Interviewer: This site on a calcium-binding protein from Rhizobiaceae mixes arginines and aspartates with exposed hydrophobic side chains, mostly on strands. How does a nanobody cover the greasy parts without burying charges unpaired?

The target sequence is: MANINGNNKANTLRGTSGHDDIEGRGGDDRLFGRGGNDDLEGGDGNDVLDGGGGRNDLEGGLGNDVFIFRKGKTDIDDFGRGNDTVKIDRDLGVDNFRELMALAKSVDGGEDVLIDFGRHELRFEDTKLSDLKASDFDFI

The starting nanobody is: QVQLQESGGGLVQAGGSLRLSCAASGSIFSDDVMGWYRQAPGKQREFVAISYDGILVPAGSVKGRFTISRDNAKNTVYLQMNSLEPEDTAVYYCNVYKDDVEYWGQGTQVTVSA

Predicted starting complex, target first:
Amino acid sequence: MANINGNNKANTLRGTSGHDDIEGRGGDDRLFGRGGNDDLEGGDGNDVLDGGGGRNDLEGGLGNDVFIFRKGKTDIDDFGRGNDTVKIDRDLGVDNFRELMALAKSVDGGEDVLIDFGRHELRFEDTKLSDLKASDFDFI
Amino acid sequence: QVQLQESGGGLVQAGGSLRLSCAASGSIFSDDVMGWYRQAPGKQREFVAISYDGILVPAGSVKGRFTISRDNAKNTVYLQMNSLEPEDTAVYYCNVYKDDVEYWGQGTQVTVSA
Repeated sequence: MANINGNNKANTLRGTSGHDDIEGRGGDDRLFGRGGNDDLEGGDGNDVLDGGGGRNDLEGGLGNDVFIFRKGKTDIDDFGRGNDTVKIDRDLGVDNFRELMALAKSVDGGEDVLIDFGRHELRFEDTKLSDLKASDFDFI
Repeated sequence: QVQLQESGGGLVQAGGSLRLSCAASGSIFSDDVMGWYRQAPGKQREFVAISYDGILVPAGSVKGRFTISRDNAKNTVYLQMNSLEPEDTAVYYCNVYKDDVEYWGQGTQVTVSA
């Protein structure tokens, strides 16, 4: 387990294959959790968060953040706090927003959205299905 | 041991275009991070675009106007800047993150006149 903290300037922070706790703080940061079950917090600024494999909790914080999802199980705690974007790997079997939403369901009493790719999951906490828009997603 | 050489900056009128390039020496793998930052006078250095693992991530503020691309065979990253605005005036820095080390170029000035 590593605790990795940035400062108020732009930082690149890369975790280990273990459980990591990564906090960017201020500045436009790039956070890479790699493997393991990681907690990534962007903080202030326009951040890029890539949890990697495993089960990850991502919080973009203030600013316009980009979340990268390619595999594993990821919770995004605060999507839409700013003008956020999610980049979805097409290897997950979806090529567009319509296909992505076909895998989406309202869960936890309507409080969250779960997108179920089978072995991989993307969860948006405190989010309604109607809050997600095509402009929020890029397919890569 | 990585050294970076930027080129392509200059003076351009608003609405114009420039293409920056940055060649890296040494062994750079596709999962190493290459990208661009910029710093205007009196401001913090800010993220412009990065590339790693075939993923291309422009900052939201330049999405749609700037395009990052990368040629791994040449260890070179490019920034195509279109629809330039005076607010884009800054020194643009090439960045490589490899083996837990950040490498920075010397910067290339981009000046956009109204």

Designer: Every structure and binding outcome here is computed, with no measurement behind it. Numbering runs sequentially along each chain, without an antibody scheme. Mutations are always in the binder, and each variant builds on the best design so far.

Interviewer: Take Asp31 to Ile with Tyr52 to Ser. Asp31 in CDR1 grazes target Arg14, while Tyr52 in CDR2 rests against target Phe32 and hydrogen-bonds to target Asp50. Would binding differ?

Designer: Yes, it is predicted to be far weaker, with no reliable bound arrangement. Serine probably cannot replace the ring's surface or reach, though either mutation could contribute.

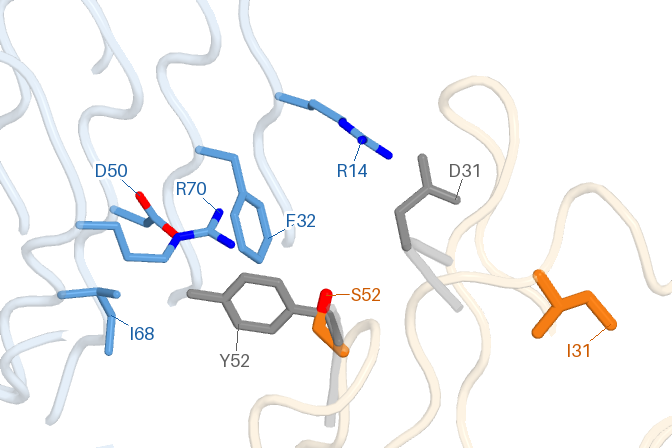
Tyr52 to Ser and Asp31 to Ile are overlaid on the earlier pose, with old side chains gray, new ones orange, and target residues, including Arg14, Phe32 and Asp50, blue. Throughout, dashed lines are the polar contacts of just the one model drawn; some don't hold up in repeat predictions, and the text doesn't count them.

Interviewer: Ile50 in CDR2 lies against target Arg30 and Val48, and Glu102 in CDR3 hydrogen-bonds to target Thr12. Is Ile50 to Asp with Glu102 to Asn an improvement?

Designer: No, a large predicted step backward, and the binder's placement is uncertain. Burying a charge beside target Val48 may be costly, and asparagine may hold the threonine less well.

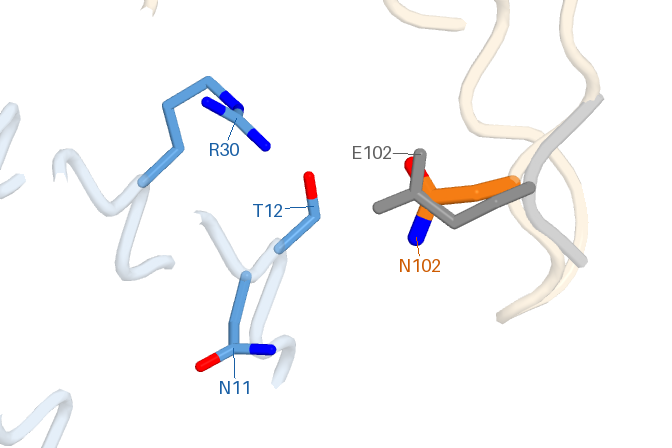
Glu102 to Asn is overlaid on the earlier pose beside target Thr12 and Arg30.

Interviewer: Is Tyr52 to Asn with Glu102 to Tyr worth pursuing? That changes the partners of target Phe32, Asp50 and Thr12.

Designer: No, modelled binding is far worse. There is no dependable structure, but I suspect losses at both the aromatic contact and the carboxylate's hydrogen bonds.

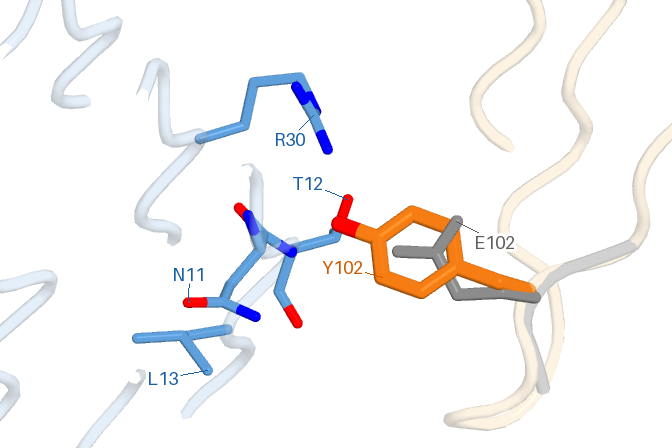
Glu102 to Tyr is overlaid on the earlier pose near target Thr12 and Arg30.

Interviewer: Predict the effect of Asp31 to Tyr with Tyr97 to Phe. Asp31 only skims target Arg14, while Tyr97 in CDR3 covers target Thr12 and Arg14.

Designer: Complex formation is predicted to be favored, so both carry forward. Tyr31 finds no lasting contact, and Phe97 keeps the same neighbors. Dropping the hydroxyl may make the ring easier to bury, but the two effects are not separated.

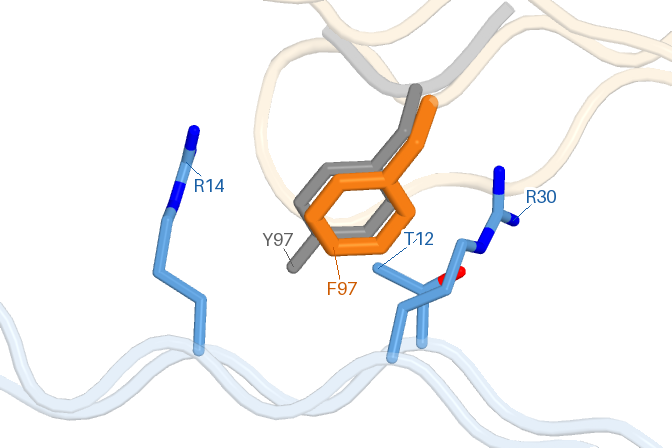
Tyr97 to Phe is shown with target Thr12, Arg14 and Arg30.

Interviewer: Would Tyr52 to Trp with Asp53 to Glu alter binding? Tyr52 meets target Phe32 and Asp50, and its CDR2 neighbor Asp53 forms a salt bridge with target Arg70.

Designer: Yes, it is computed to be much weaker. Yet Trp52 keeps the old contacts and adds target Val48 and Ile68, and Glu53 keeps the bridge. The binder's framework Tyr37 loses its hydrogen bond to the backbone of target Asp28, so the larger residues may shift the whole binder.

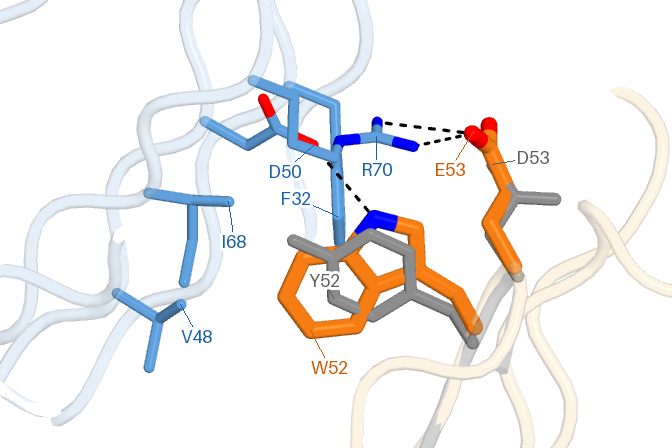
Tyr52 to Trp and Asp53 to Glu appear with target Phe32, Val48, Asp50, Ile68 and Arg70.

Interviewer: Val33 in CDR1 touches target Phe32, and Phe97 covers target Thr12 and Arg14. Does Val33 to Gln with Phe97 to Tyr improve matters?

Designer: No, the prediction is a major setback, without a settled complex. Tyrosine is tolerated at 97 in the starting design, so I lean toward blaming the longer, polar glutamine.

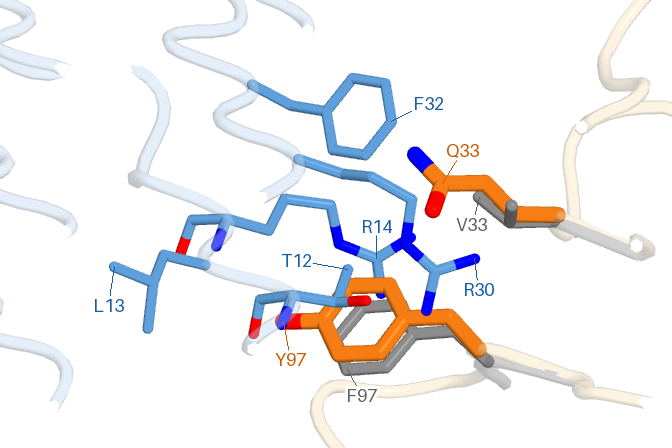
Val33 to Gln and Phe97 to Tyr are overlaid on the earlier pose near target Thr12, Arg14 and Phe32.

Interviewer: In CDR2, Ile55 nestles against target Ile68, Arg70 and Ile140, and Val57 against target Val66 and Lys87. Is Ile55 to Lys with Val57 to Trp worth keeping?

Designer: No, it is expected to bind far worse, and no convincing fit emerges. Lysine brings positive charge to a greasy patch flanked by basic residues, and tryptophan may be too bulky.

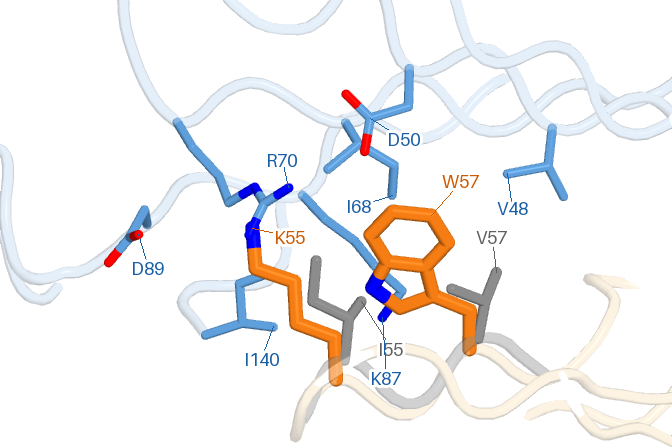
Ile55 to Lys and Val57 to Trp are overlaid on the earlier pose near target Ile68, Arg70, Lys87 and Ile140.

Interviewer: What do you predict for Asp53 to Phe with Ile55 to Tyr, replacing the bridge to target Arg70 and the isoleucine on that same patch?

Designer: Complex formation is predicted to be disfavored. Phe53 hardly reaches the arginine. Tyr55 gains a hydrogen bond to target Asp89 but leaves target Ile68, and binder Val57 loses target Val66. The new bond apparently does not repay those losses.

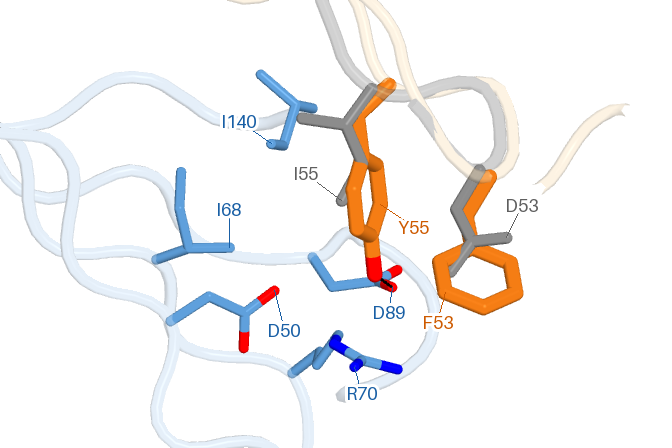
Asp53 to Phe and Ile55 to Tyr appear with target Ile68, Arg70, Asp89 and Ile140.

Interviewer: Would Tyr52 to Trp with Ile55 to Trp make a difference? The present residues cover target Phe32 and the patch around target Ile68.

Designer: Yes, predicted binding is far weaker, with no trustworthy placement. Two indoles may crowd CDR2 against a strand surface with little room for them.

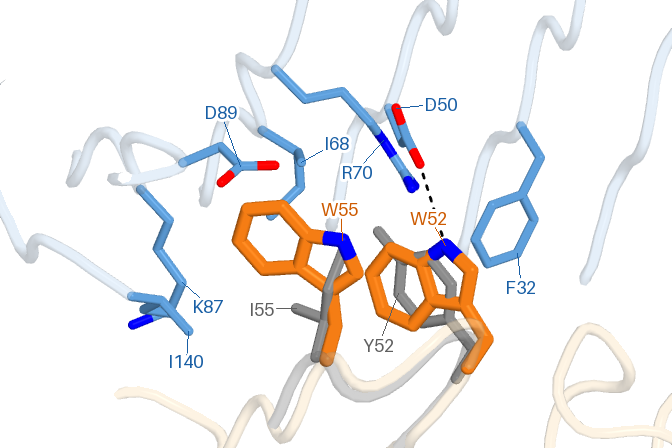
Tyr52 to Trp and Ile55 to Trp are shown with target Phe32, Asp50, Ile68 and Ile140.

Interviewer: Leu56 in CDR2 brushes target Lys87. Glu102 holds target Thr12 and, in the best design so far, also pairs with target Arg30. Is Leu56 to Phe with Glu102 to Lys an advance?

Designer: No, it is modelled as far worse, and the geometry is unresolved. Reversing the charge beside that arginine plausibly turns attraction into repulsion.

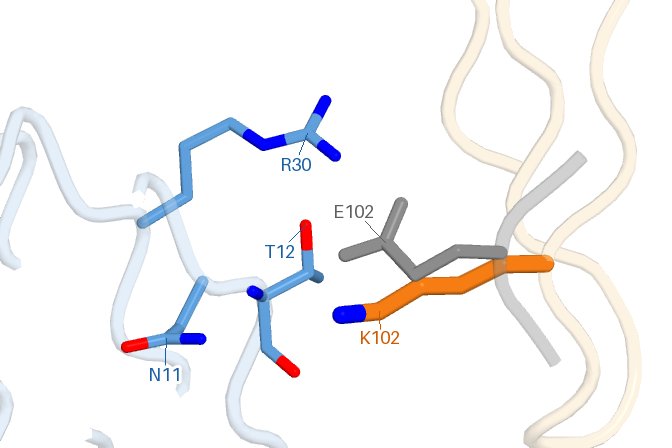
Glu102 to Lys appears beside target Asn11, Thr12 and Arg30.

Interviewer: Is Ile50 to Thr with Pro58 to Glu worth pursuing? Ile50 contacts target Arg30 and Val48, while Pro58 in CDR2 just reaches target Lys87.

Designer: Yes, it is predicted to bind better, and both mutations stay. Thr50 still lies against target Arg30 and now hydrogen-bonds to it, while Glu58 has no consistent partner. A small, neutral hydroxyl group seems to suit the arginine, though Glu58 may help indirectly.

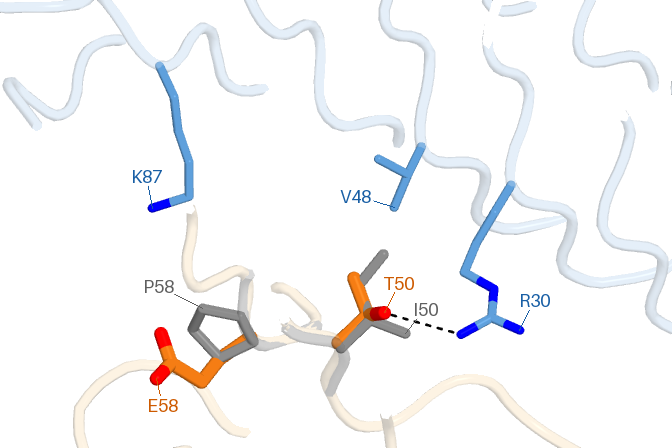
Ile50 to Thr and Pro58 to Glu are shown with target Arg30, Val48 and Lys87.

Interviewer: Predict the outcome of Met34 to Val with Glu102 to Asp. Met34 in CDR1 grazes target Arg30, and Glu102 links target Thr12 and Arg30.

Designer: The complex is predicted to be favored, making this the best design so far. Val34 remains marginal, and Asp102 keeps the hydrogen bonds and salt bridge. The contacts do not explain the gain, although a shorter acid may lose less freedom on binding.

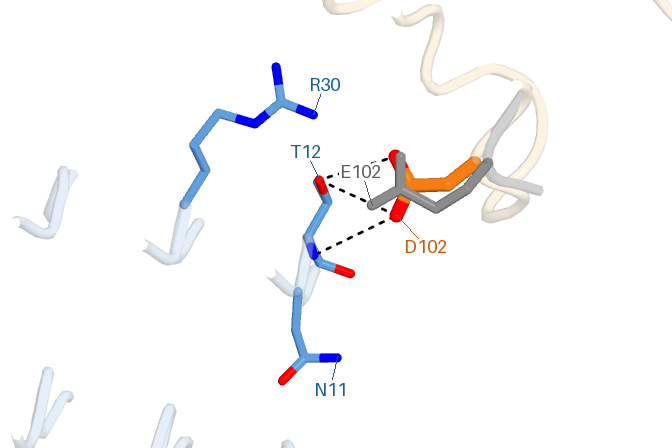
Glu102 to Asp is shown beside target Asn11, Thr12 and Arg30.

Interviewer: Would Leu56 to Phe with Asn95 to Met change binding? Leu56 skims target Lys87, and Asn95 in CDR3 hydrogen-bonds to target Arg30.

Designer: Yes, computed binding is far weaker. Phe56 stays peripheral, while Met95 touches the arginine without a hydrogen bond. That suggests this charge needs polar partners when it is covered.

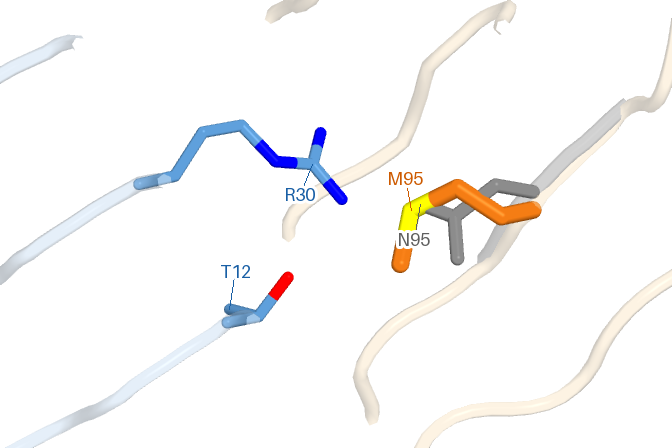
Asn95 to Met appears with target Thr12 and Arg30.

Interviewer: Is Tyr52 to Gly with Phe97 to Tyr an improvement? The existing rings meet target Phe32 and Asp50, and target Thr12 and Arg14, respectively.

Designer: No, a large step backward in the prediction, with no clear docking position. Glycine removes the ring and its hydroxyl and may loosen CDR2, and the reversal at 97 could add to the cost.

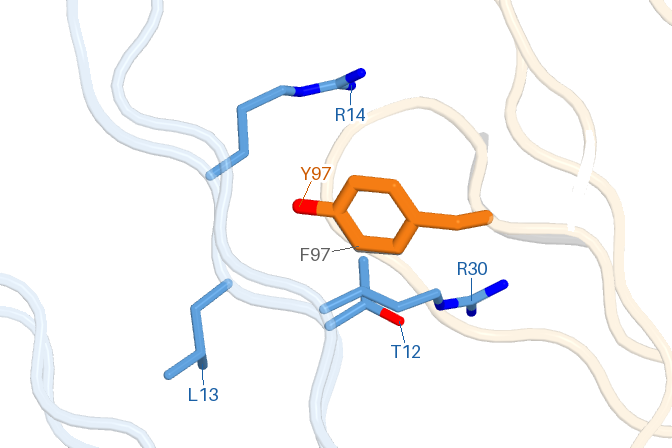
Phe97 to Tyr is overlaid on the earlier pose near target Thr12 and Arg14.

Interviewer: Does Leu56 to Tyr with Asp102 to Phe merit keeping? Leu56 is at the fringe of target Lys87, and Asp102 holds target Thr12 and Arg30.

Designer: No, expected binding is much worse. Tyr56 remains at the fringe. Phe102 leans on the threonine without the hydrogen bonds or salt bridge, and binder Asp100 loses its bridge to target Arg14. Losing the acid probably unsettles more of CDR3.

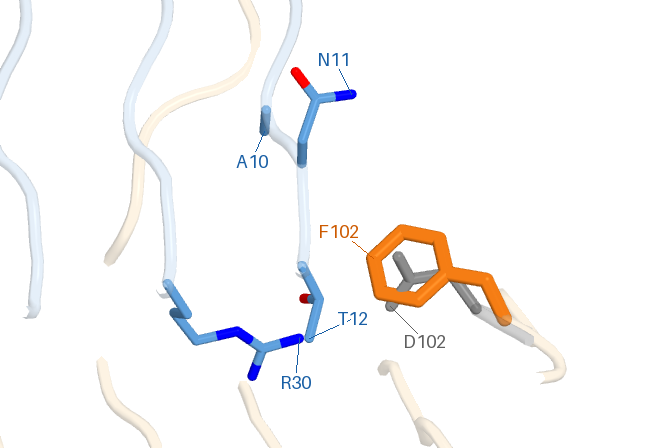
Asp102 to Phe is shown with target Ala10, Asn11, Thr12 and Arg30.

Interviewer: What follows from Val34 to Met with Asp53 to Tyr? Val34 scarcely meets target Arg30, while Asp53 pairs with target Arg70.

Designer: Complex formation is predicted to be strongly disfavored, leaving no reliable structure. Earlier designs accommodate methionine at 34, so removing the salt bridge is the likelier cause.

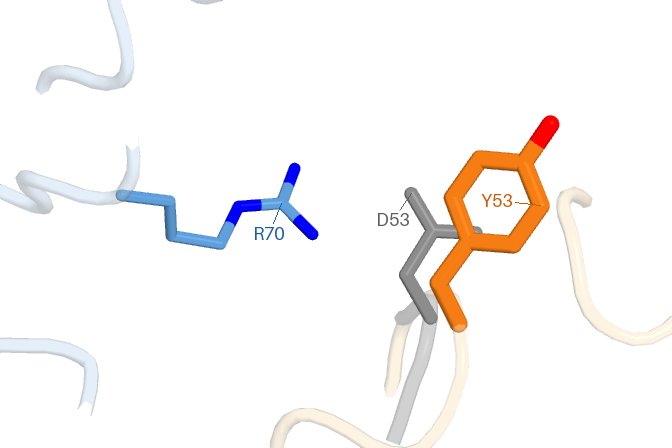
Asp53 to Tyr is overlaid on the earlier pose beside target Arg70.

Interviewer: Would Gly35 to Asp with Leu56 to Tyr bind differently? Gly35 in CDR1 lightly contacts target Arg30, as Leu56 does target Lys87.

Designer: Yes, far more weakly by prediction, and its placement is doubtful. Such faint contacts explain little, but there may be no room for a side chain at 35, even an acid near an arginine.

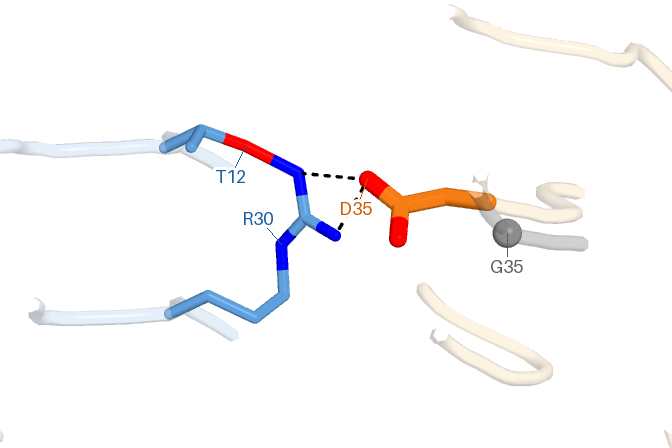
Gly35 to Asp appears near target Thr12 and Arg30.

Interviewer: Val33 now rests on target Arg30 and Phe32, and Phe97 on target Thr12 and Arg14. Does Val33 to Gly with Phe97 to Ile improve on the best design so far?

Designer: No, it is predicted to be far worse, with no well-defined complex. Removing the valine side chain and the flat ring probably leaves gaps in the packing.

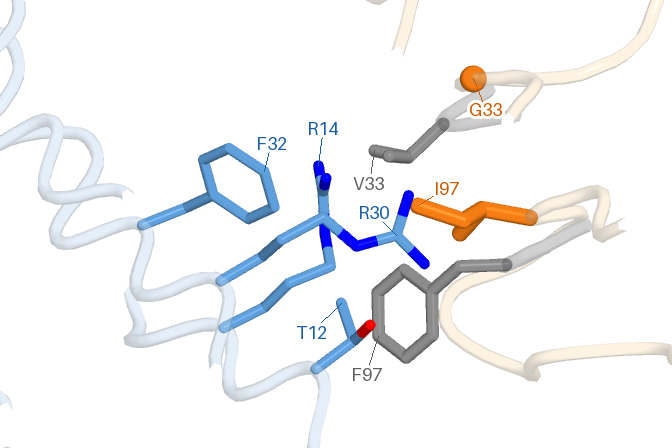
Val33 to Gly and Phe97 to Ile are shown with target Thr12, Arg14, Arg30 and Phe32.

Interviewer: Which design comes out best overall?

Designer: The one carrying Asp31 to Tyr, Met34 to Val, Ile50 to Thr, Pro58 to Glu, Tyr97 to Phe and Glu102 to Asp. It is predicted to bind far better than the start, with a confidently modelled interface.

Its sequence is: QVQLQESGGGLVQAGGSLRLSCAASGSIFSYDVVGWYRQAPGKQREFVATSYDGILVEAGSVKGRFTISRDNAKNTVYLQMNSLEPEDTAVYYCNVFKDDVDYWGQGTQVTVSA

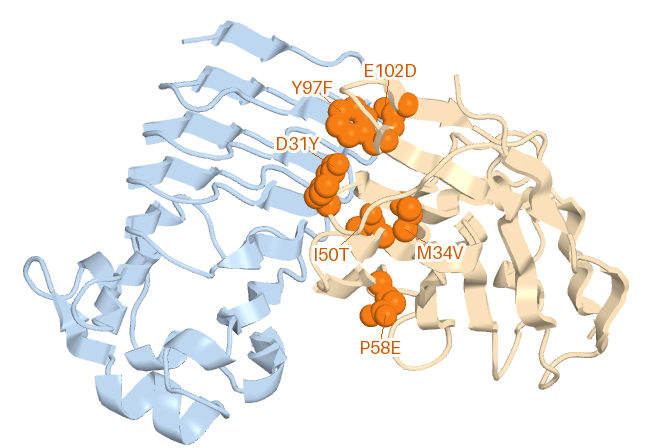
The whole final complex shows the target in pale blue and the binder in pale orange, with side chains that differ from the start as orange spheres.

Interviewer: What does this target want from a binder?

Designer: The predictions favor compact polar partners around target Arg30: Thr50 and Asn95 for hydrogen bonds, and Asp102, an acid that also holds target Thr12. Binder Asp53 and Asp100 pair with target Arg70 and Arg14, respectively.

For packing, they favor Val33 and Tyr52 over target Phe32, with the tyrosine also bonding to target Asp50, and Phe97 across target Thr12 and Arg14. Modest aliphatic residues, Ile55 and Val57, suit the patch around target Val66, Ile68 and Ile140. The unchanged framework contributes too, with Tyr37 and Phe47 meeting target Asp28, and Lys63 pairing with target Asp138.

The predictions disfavor extra bulk at binder positions 52, 55 and 57, loss of the rings at 52 and 97, loss of the acids at 53 and 102, and an aspartate at 35 or 50. Because the mutations come in pairs, each single-position preference is an inference. Overall, the predictions favor small refinements that keep the target's charges paired over larger side chains that merely add contact.